Nanobody variants against a DUF2007 domain-containing protein

The starting design is a 126-residue nanobody that sits against a largely helical face of its target, a DUF2007 domain-containing protein, with all three CDR loops in contact. Every structure and every change in binding described here comes from computation, not from measurement.

Target sequence: MEKNWVKIYTSTNYYQSEMVKQALAGQDIETVLLNKQDSSHRTFGNIEVYVHQSNFSDAIEILILNQIIL

Starting design: QVQLVESGGGLVQPGGSLRLSCVASGFSSEDSQYYLMGWFRQAPGKEREGLSVIYSGDGGITSYSDSVKGRFTISRDNAKNTVYLQMNSLKPEDTAVYYCARQEFTIPRDDNYLYWGQGTQVTVSS

Predicted starting complex, target first:
């Protein structure tokens, strides 16, 4: 992944990571979803959500306000 | 090197109050500018439950679980590297070991990306 992009969320469940991406997109925060799961072994790896570091603080606040993290 | 130490637990009557403290030491400001501090609890025979989180960013944004919202308040004193949990209107079901936790965003793959304190016992009983 490009430098200056920061992982803010990870899940073994694709739909959970996709919902996080959509919540951020709804607030005009550009996101990149990176699926690191092995297609042969779905129990390995994570689906990761990245934002540019300039949006990191805003993104984290959105996750907190929507009770997505913790 | 890094450490989270909780204090302030004890025995209290229903309806009473306690203030927990969590002192953080050994964490490098250069390694993480962004982190979450949180409070969790675990009662015997139950799964660990997240209670509240406070963000290190300027707004100090917080969130609470429904089980404690309105009764518990998380706050911090950055000069003392301390996070607090003010617990009011305590009930017998709040009896648990309370843990402070810290999640740093620069080490999400490491087994120690989420740091835990040793816990402090809170007992709410007549």
């Amino acid at each position: 992944m490009e430098k200056n992009w920061v992982k803010i969320y990870t899940s073994t469940n694709y739909y959970q990571s996709e919902m996080v991406k959509q919540a951020l997109a709804g607030q005009d925060i550009e996101t990149v979803l990176l699926n690191k799961q092995d297609s042969s072994h779905r129990t390995f790896g994570n689906i990761e959500v990245y934002v540019h570091q300039s949006n990191f603080s805003d993104a984290i606040e959105i996750l907190i306000l929507n009770q997505i993290i913790l | 090197q890094v450490q989270l130490v909780e204090s302030g637990g004890g025995l209290v009557q229903p309806g009473g109050s306690l203030r927990l403290s969590c002192v953080a030491s050994g964490f490098s400001s250069e390694d993480s500018q962004y982190y979450l501090m949180g409070w969790f609890r675990q009662a015997p025979g139950k799964e660990r439950e997240g209670l509240s989180v406070i963000y290190s960013g300027d707004g100090g944004i917080t969130s609470y679980s429904d089980s404690v919202k309105g009764r518990f308040t998380i706050s911090r004193d950055n000069a003392k590297n301390t996070v607090y949990l003010q617990m009011n209107s305590l009930k017998p079901e709040d009896t648990a070991v309370y843990y402070c936790a810290r999640q740093e965003f620069t080490i999400p793959r490491d087994d120690n990306y989420l740091y835990w304190g040793q816990g402090t016992q809170v007992t709410v009983s007549s």

Residues are numbered sequentially along each chain, not by an antibody scheme. In CDR1, Y34 rests on target F56, and L36 on target I64 and I69. In CDR2, V53 meets target I64 and L70, I61 covers target E61, I64 and L65, and Y55 lies along the helix, hydrogen-bonded to target S57. F105 in CDR3 contacts target F56 and I60, and framework Y64 makes a backbone hydrogen bond to target Q67. This design is the first baseline, the running best on which each trial is built and judged.

Trial 1 makes the swap Y55G, removing a ring that lies against target S57, I60, E61 and I64. Predicted binding is about unchanged. Glycine holds no lasting contact, but the binder shifts and picks up target I8, Q53 and L70 through other residues, which may offset the loss. The baseline stays.

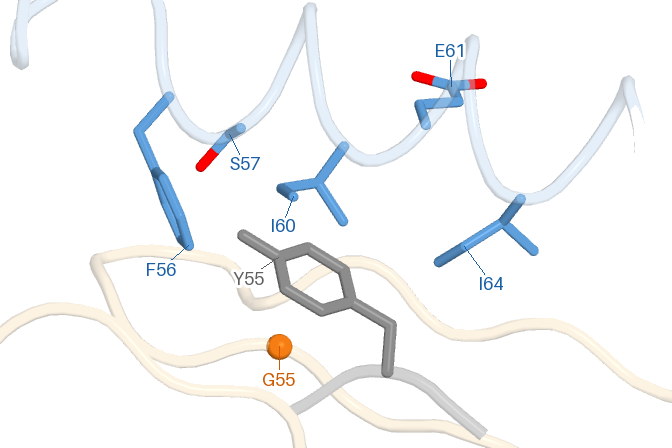
Y55G beside target F56, S57, I60, E61 and I64, with the old side chain gray, the new residue orange and the target blue. In every panel, a dashed line is a polar contact in that particular model; the text counts only contacts that most of the models share.

Trial 2 pairs Y34L with I61K, replacing residues that touch target F56 and target E61, I64 and L65, respectively. The modeled complex is destabilized. No reliable pose emerges, so contacts cannot show which swap is responsible.

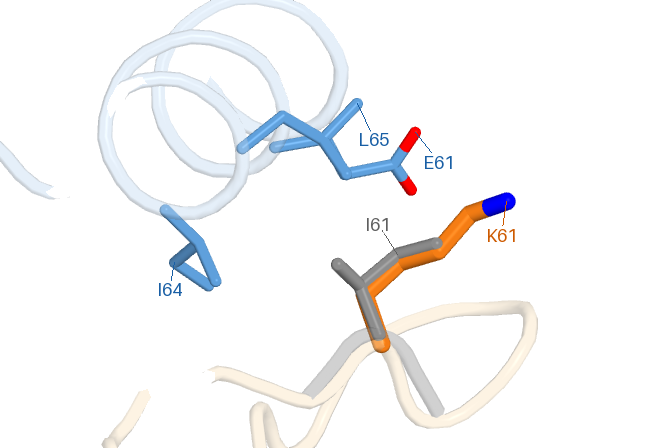
I61K laid onto the earlier pose, with target E61, I64 and L65.

Trial 3 introduces Y55R at the tyrosine bonded to target S57. In silico, this should lower affinity. The binder's placement becomes uncertain. Since glycine is tolerated here, the cost may come more from adding a long, charged side chain than from losing the ring.

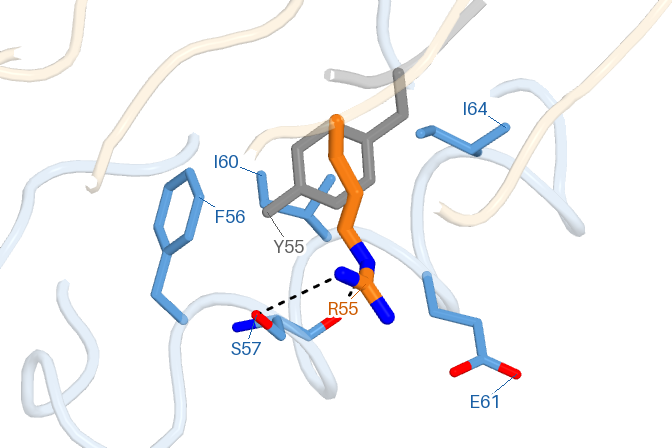
Y55R with target F56, S57, I60, E61 and I64.

Trial 4 combines T62Y, at a CDR2 residue grazing target I64, with F105M, at the ring on target F56 and I60. Binding is expected to stay about where it was. In a shifted pose, Y62 meets target E61 and I64, M105 moves to target I69, and Y55 loses its hydrogen bond. Gains and losses may cancel, and neither swap is kept.

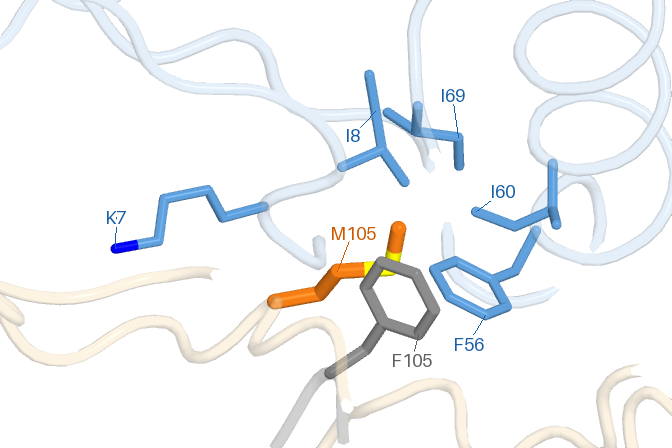
F105M with target K7, I8, F56, I60 and I69.

Trial 5 tests T62I alone, where threonine only brushes target I64. The variant is predicted to associate about as readily as the baseline. I62 lies against target E61 and I64, but the pose shifts and its neighbors give up contacts with those same residues, suggesting an even trade. The swap is not retained.

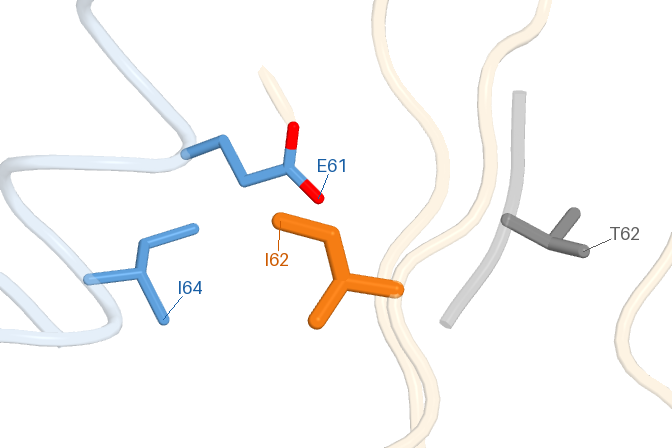
T62I with target E61 and I64, the old binder laid onto the new pose.

Trial 6 makes the swap R109E at a CDR3 position with no persistent target contact. The predicted outcome is an improvement. E109 has no steady partner either, although Y34, L36 and F105 gain target V6, I60 and I8, respectively, while some other contacts lapse. The charge reversal may act through electrostatics or loop shape, but the contacts do not settle this. R109E enters the baseline.

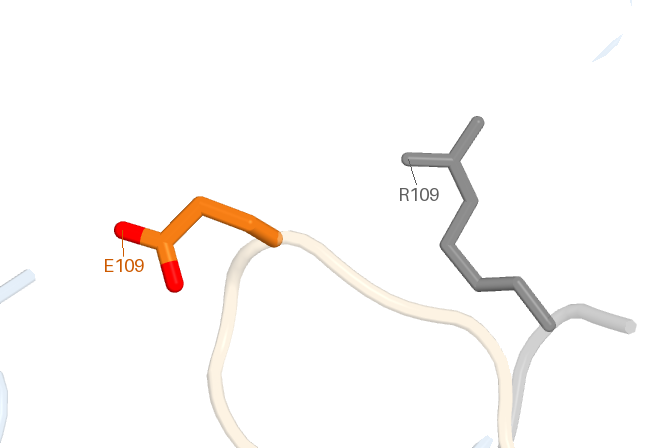
R109E, the old binder laid onto the new pose, with no target residue near enough to draw.

Trial 7 joins I61V with P108G. In the baseline, I61 touches target E61, and P108 touches target M1 and Y50. When modeled, the complex is greatly stabilized. V61 covers target E61, I64 and L65, and G108 forms a main-chain hydrogen bond with target W5. Glycine has the flexibility and backbone NH that proline lacks, which may let CDR3 pair with this strand, though neither swap is tested alone. Both are carried forward.

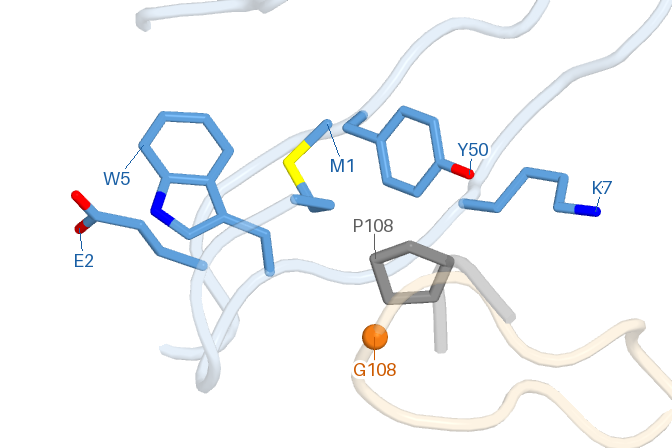
P108G with target M1, E2, W5, K7 and Y50.

Trial 8 applies F105V and G108Y to the ring on target I8, F56 and I60 and the glycine bonded to target W5. Computed affinity falls sharply. The pose shifts, V105 no longer reaches target I8, and Y108 exchanges the backbone bond for contact with target Y9 and I69. Both swaps plausibly loosen the hold of CDR3.

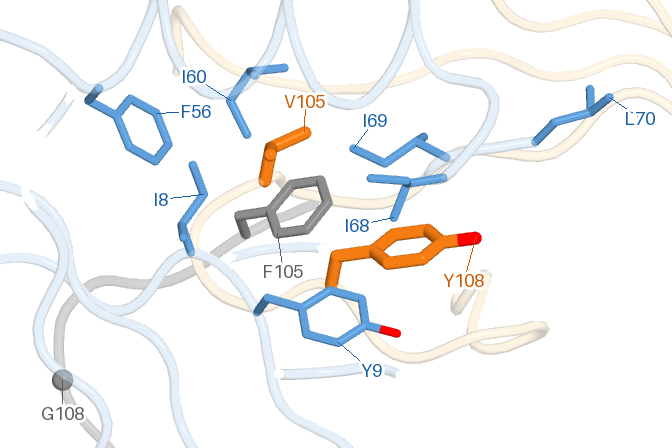
G108Y and F105V with target I8, Y9, F56, I60, I68, I69 and L70, the old binder laid onto the new pose.

Trial 9 brings Y55E together with I107F. Y55 now spans target F56, S57, I60, E61 and I64, while I107 touches target N4. Predicted binding gets much worse, and there is no dependable pose to interpret. Repulsion between E55 and target E61 is one possible contributor.

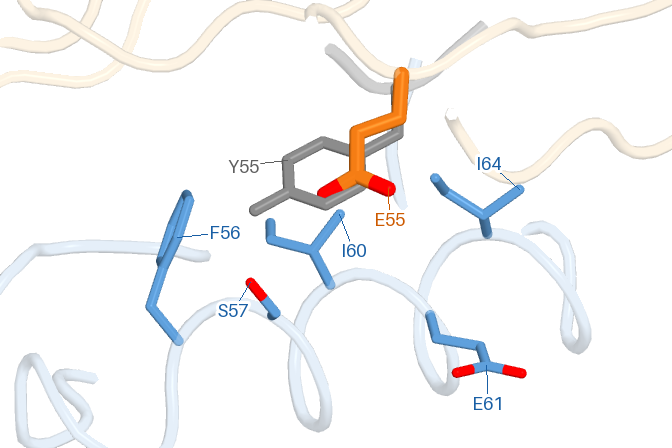
Y55E with target F56, S57, I60, E61 and I64.

Trial 10 tests V53L, at the contact with target I64 and L70, alongside F105L, at the contact with target I8, F56 and I60. The variant is expected to associate less readily than the baseline. L53 loses target I64, L105 loses target I8, and G108 releases target W5. Hydrophobic character alone seems insufficient to preserve the fit.

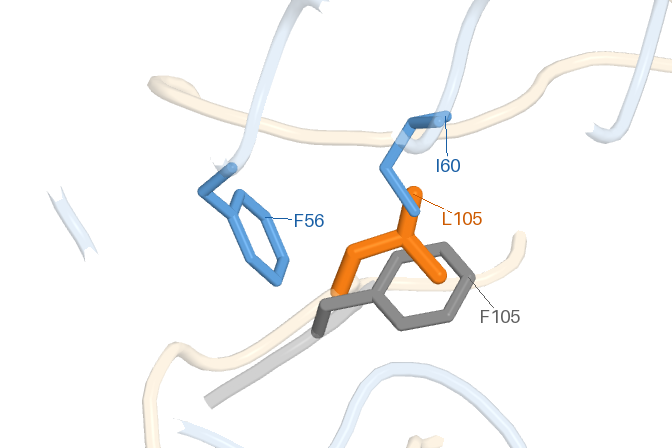
F105L with target F56 and I60, the old binder laid onto the new pose.

Trial 11 makes the swaps Y34W and Y55K, replacing the tyrosine on target F56 and the one lying along the helix. The result is a decline in predicted binding. Yet W34 adds target V6 and Q53, and K55 keeps the bond to target S57 while forming a salt bridge with target E61. Lysine's failure to cover target F56 and I64 may outweigh these gains, although the tryptophan could also contribute.

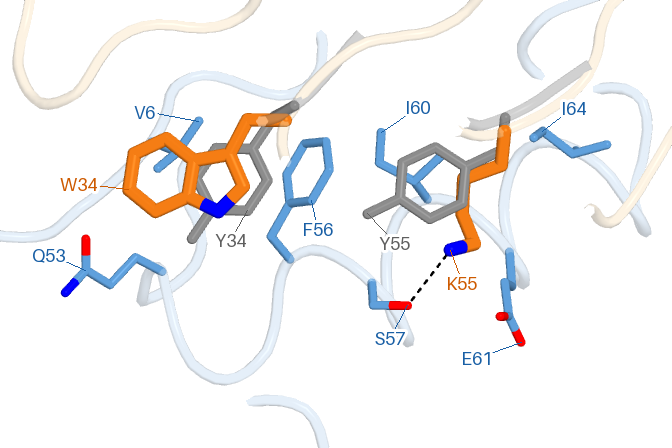
Y55K and Y34W with target V6, Q53, F56, S57, I60, E61 and I64.

Trial 12 combines F105R and G108S, at the ring contacting target I8, F56 and I60 and the glycine paired with target W5. The modeled complex is strongly destabilized. The binder adopts a different pose, with R105 only skimming target I69 and L70 and S108 left without a steady partner. A charge probably suits the hydrophobic patch poorly, and serine may restrict the loop.

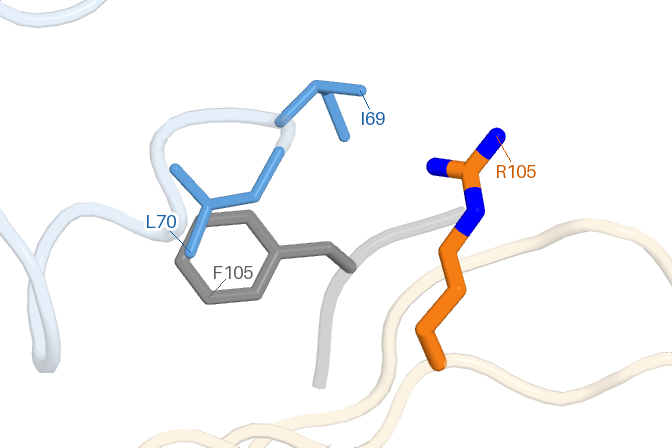
F105R with target I69 and L70, the old binder laid onto the new pose.

Trial 13 introduces Y55I, at the tyrosine bonded to target S57, and T106L, at a residue lightly touching target W5, V6 and K7. In silico, the pair should reduce affinity. L106 remains peripheral, and I55 covers the same helix residues without the hydrogen bond. That loss may matter, as may the withdrawal of V61 from target I64 and L65.

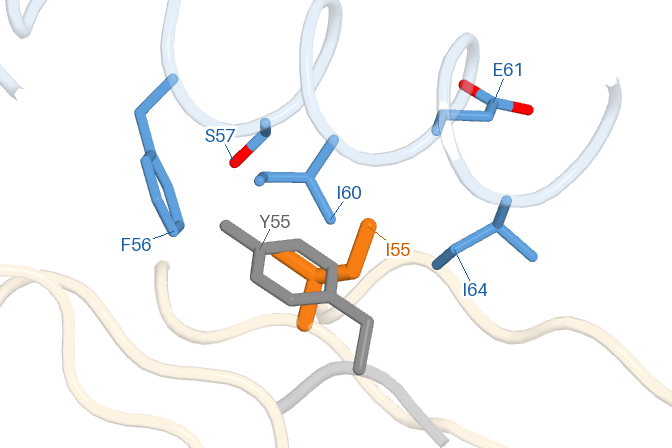
Y55I with target F56, S57, I60, E61 and I64.

Trial 14 pairs T106P with G108Y, altering the threonine that grazes the target strand and the glycine bonded to target W5. Binding is predicted to get far worse. P106 meets target K7 and I8, Y108 touches target T10, and I107 makes main-chain bonds with target I8 and T10. CDR3 appears to slide along the strand into a less favorable alignment.

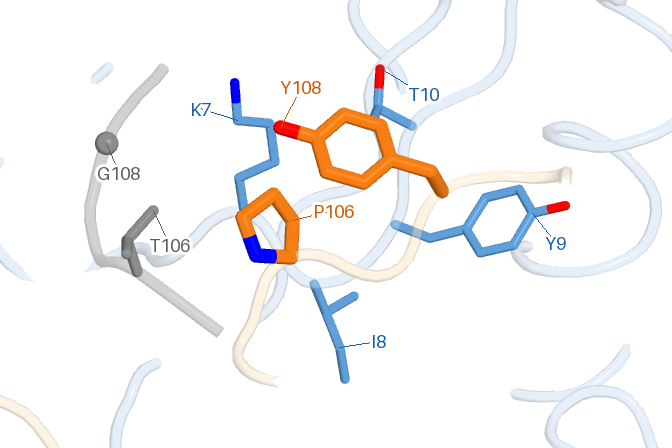
T106P and G108Y with target K7, I8, Y9 and T10, the old binder laid onto the new pose.

Trial 15 tests Y55F with E109F. Y55 bonds to target S57, and in this baseline E109 touches target M1 and bonds to its backbone. The variant is computed to associate less readily. F55 keeps the ring contacts and F109 moves to target Y50, but both hydrogen bonds disappear, and either loss could explain the decline.

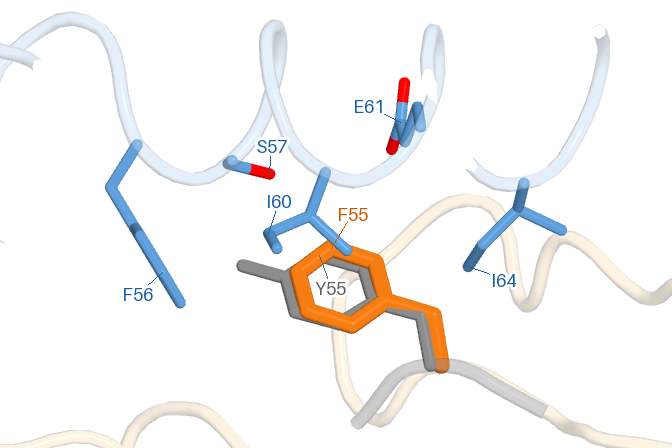
Y55F with target F56, S57, I60, E61 and I64.

Trial 16 makes the swaps G59L, at a CDR2 position without a steady partner, and I107P, at the contact with target N4. The predicted outcome is an improvement. L59 only brushes target E61, while P107 settles against target V6 and Q53. New hydrogen bonds link G108 to target K3, Y34 to target Q53, and S63 to target I69. Proline may hold CDR3 in a suitable shape, but its effect is not separated from that of L59. Both swaps join the baseline.

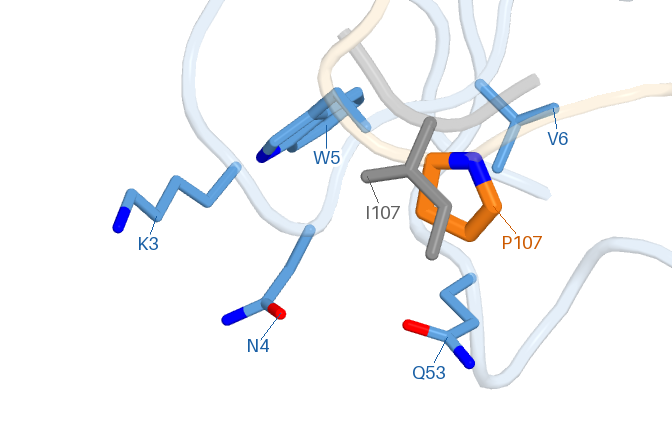
I107P with target K3, N4, W5, V6 and Q53.

Trial 17 combines F105V, at the ring now on target I8 and F56, with N112D, at a side chain bonded to the backbone of target K7. When modeled, the complex is greatly destabilized. V105 retains only target F56, and D112 has no lasting contact. Valine's shorter reach and aspartate's inability to donate a hydrogen bond are both plausible causes.

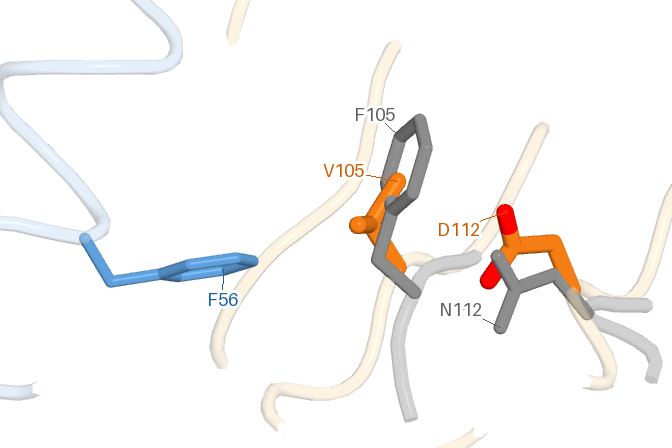
F105V and N112D with target F56, the old binder laid onto the new pose.

Trial 18 applies Y55F and P107I to the tyrosine bonded to target S57 and the proline on target V6 and Q53. In silico, affinity should drop steeply. F55 keeps its packing without the bond, I107 meets target N4 and Q53, and Y34 loses target Q53. The missing hydroxyl and a looser loop may both contribute.

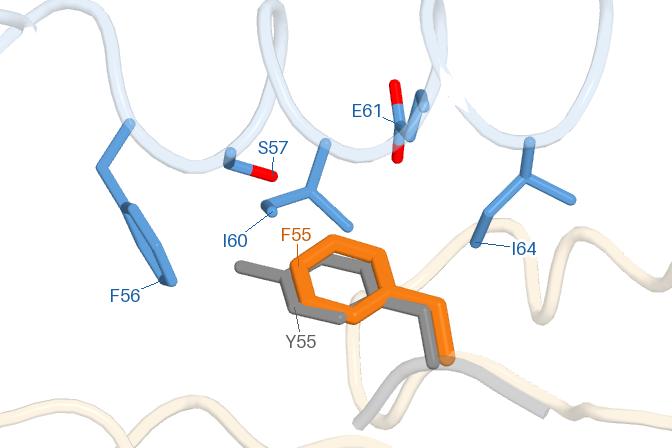
Y55F with target F56, S57, I60, E61 and I64.

The best-ranked design is that of trial 16, which carries G59L, I61V, I107P, P108G and R109E. Its predicted binding is far better than that of the start, and its interface is modeled with confidence.

Final design: QVQLVESGGGLVQPGGSLRLSCVASGFSSEDSQYYLMGWFRQAPGKEREGLSVIYSGDLGVTSYSDSVKGRFTISRDNAKNTVYLQMNSLKPEDTAVYYCARQEFTPGEDDNYLYWGQGTQVTVSS

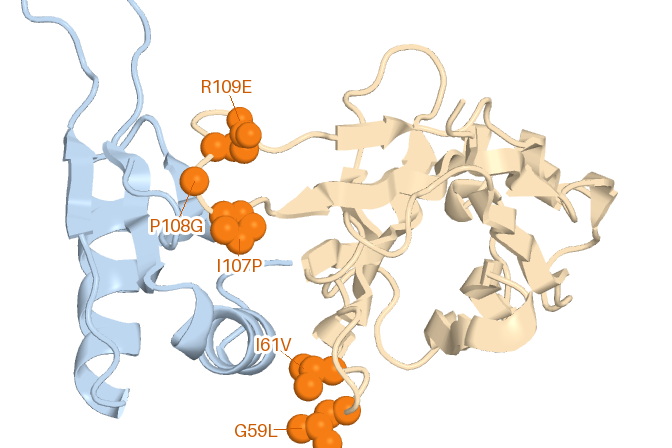
The whole final complex, with the target pale blue, the binder pale orange and the side chains that differ from the start as orange spheres.

The predictions favor a binder that covers the target's helical face while bonding to the adjacent strand. On the helix, they favor tyrosine at binder position 55, with its ring along the surface and its hydroxyl at target S57. Y34 supports it on target Q53 and F56, as do compact hydrophobic residues at 53 and 61 near target I64, L65 and L70. Phenylalanine at 105 bridges target I8 and F56. Along the strand, the preferred CDR3 has proline at 107, glycine at 108 for main-chain bonds to target K3 and W5, and glutamate rather than arginine at 109, with D110 and N112 bonding to target K7. The predictions argue against charge at 55, smaller or charged residues at 105 once the strand is engaged, a side chain at 108 and aspartate at 112, although most of this evidence comes from paired swaps.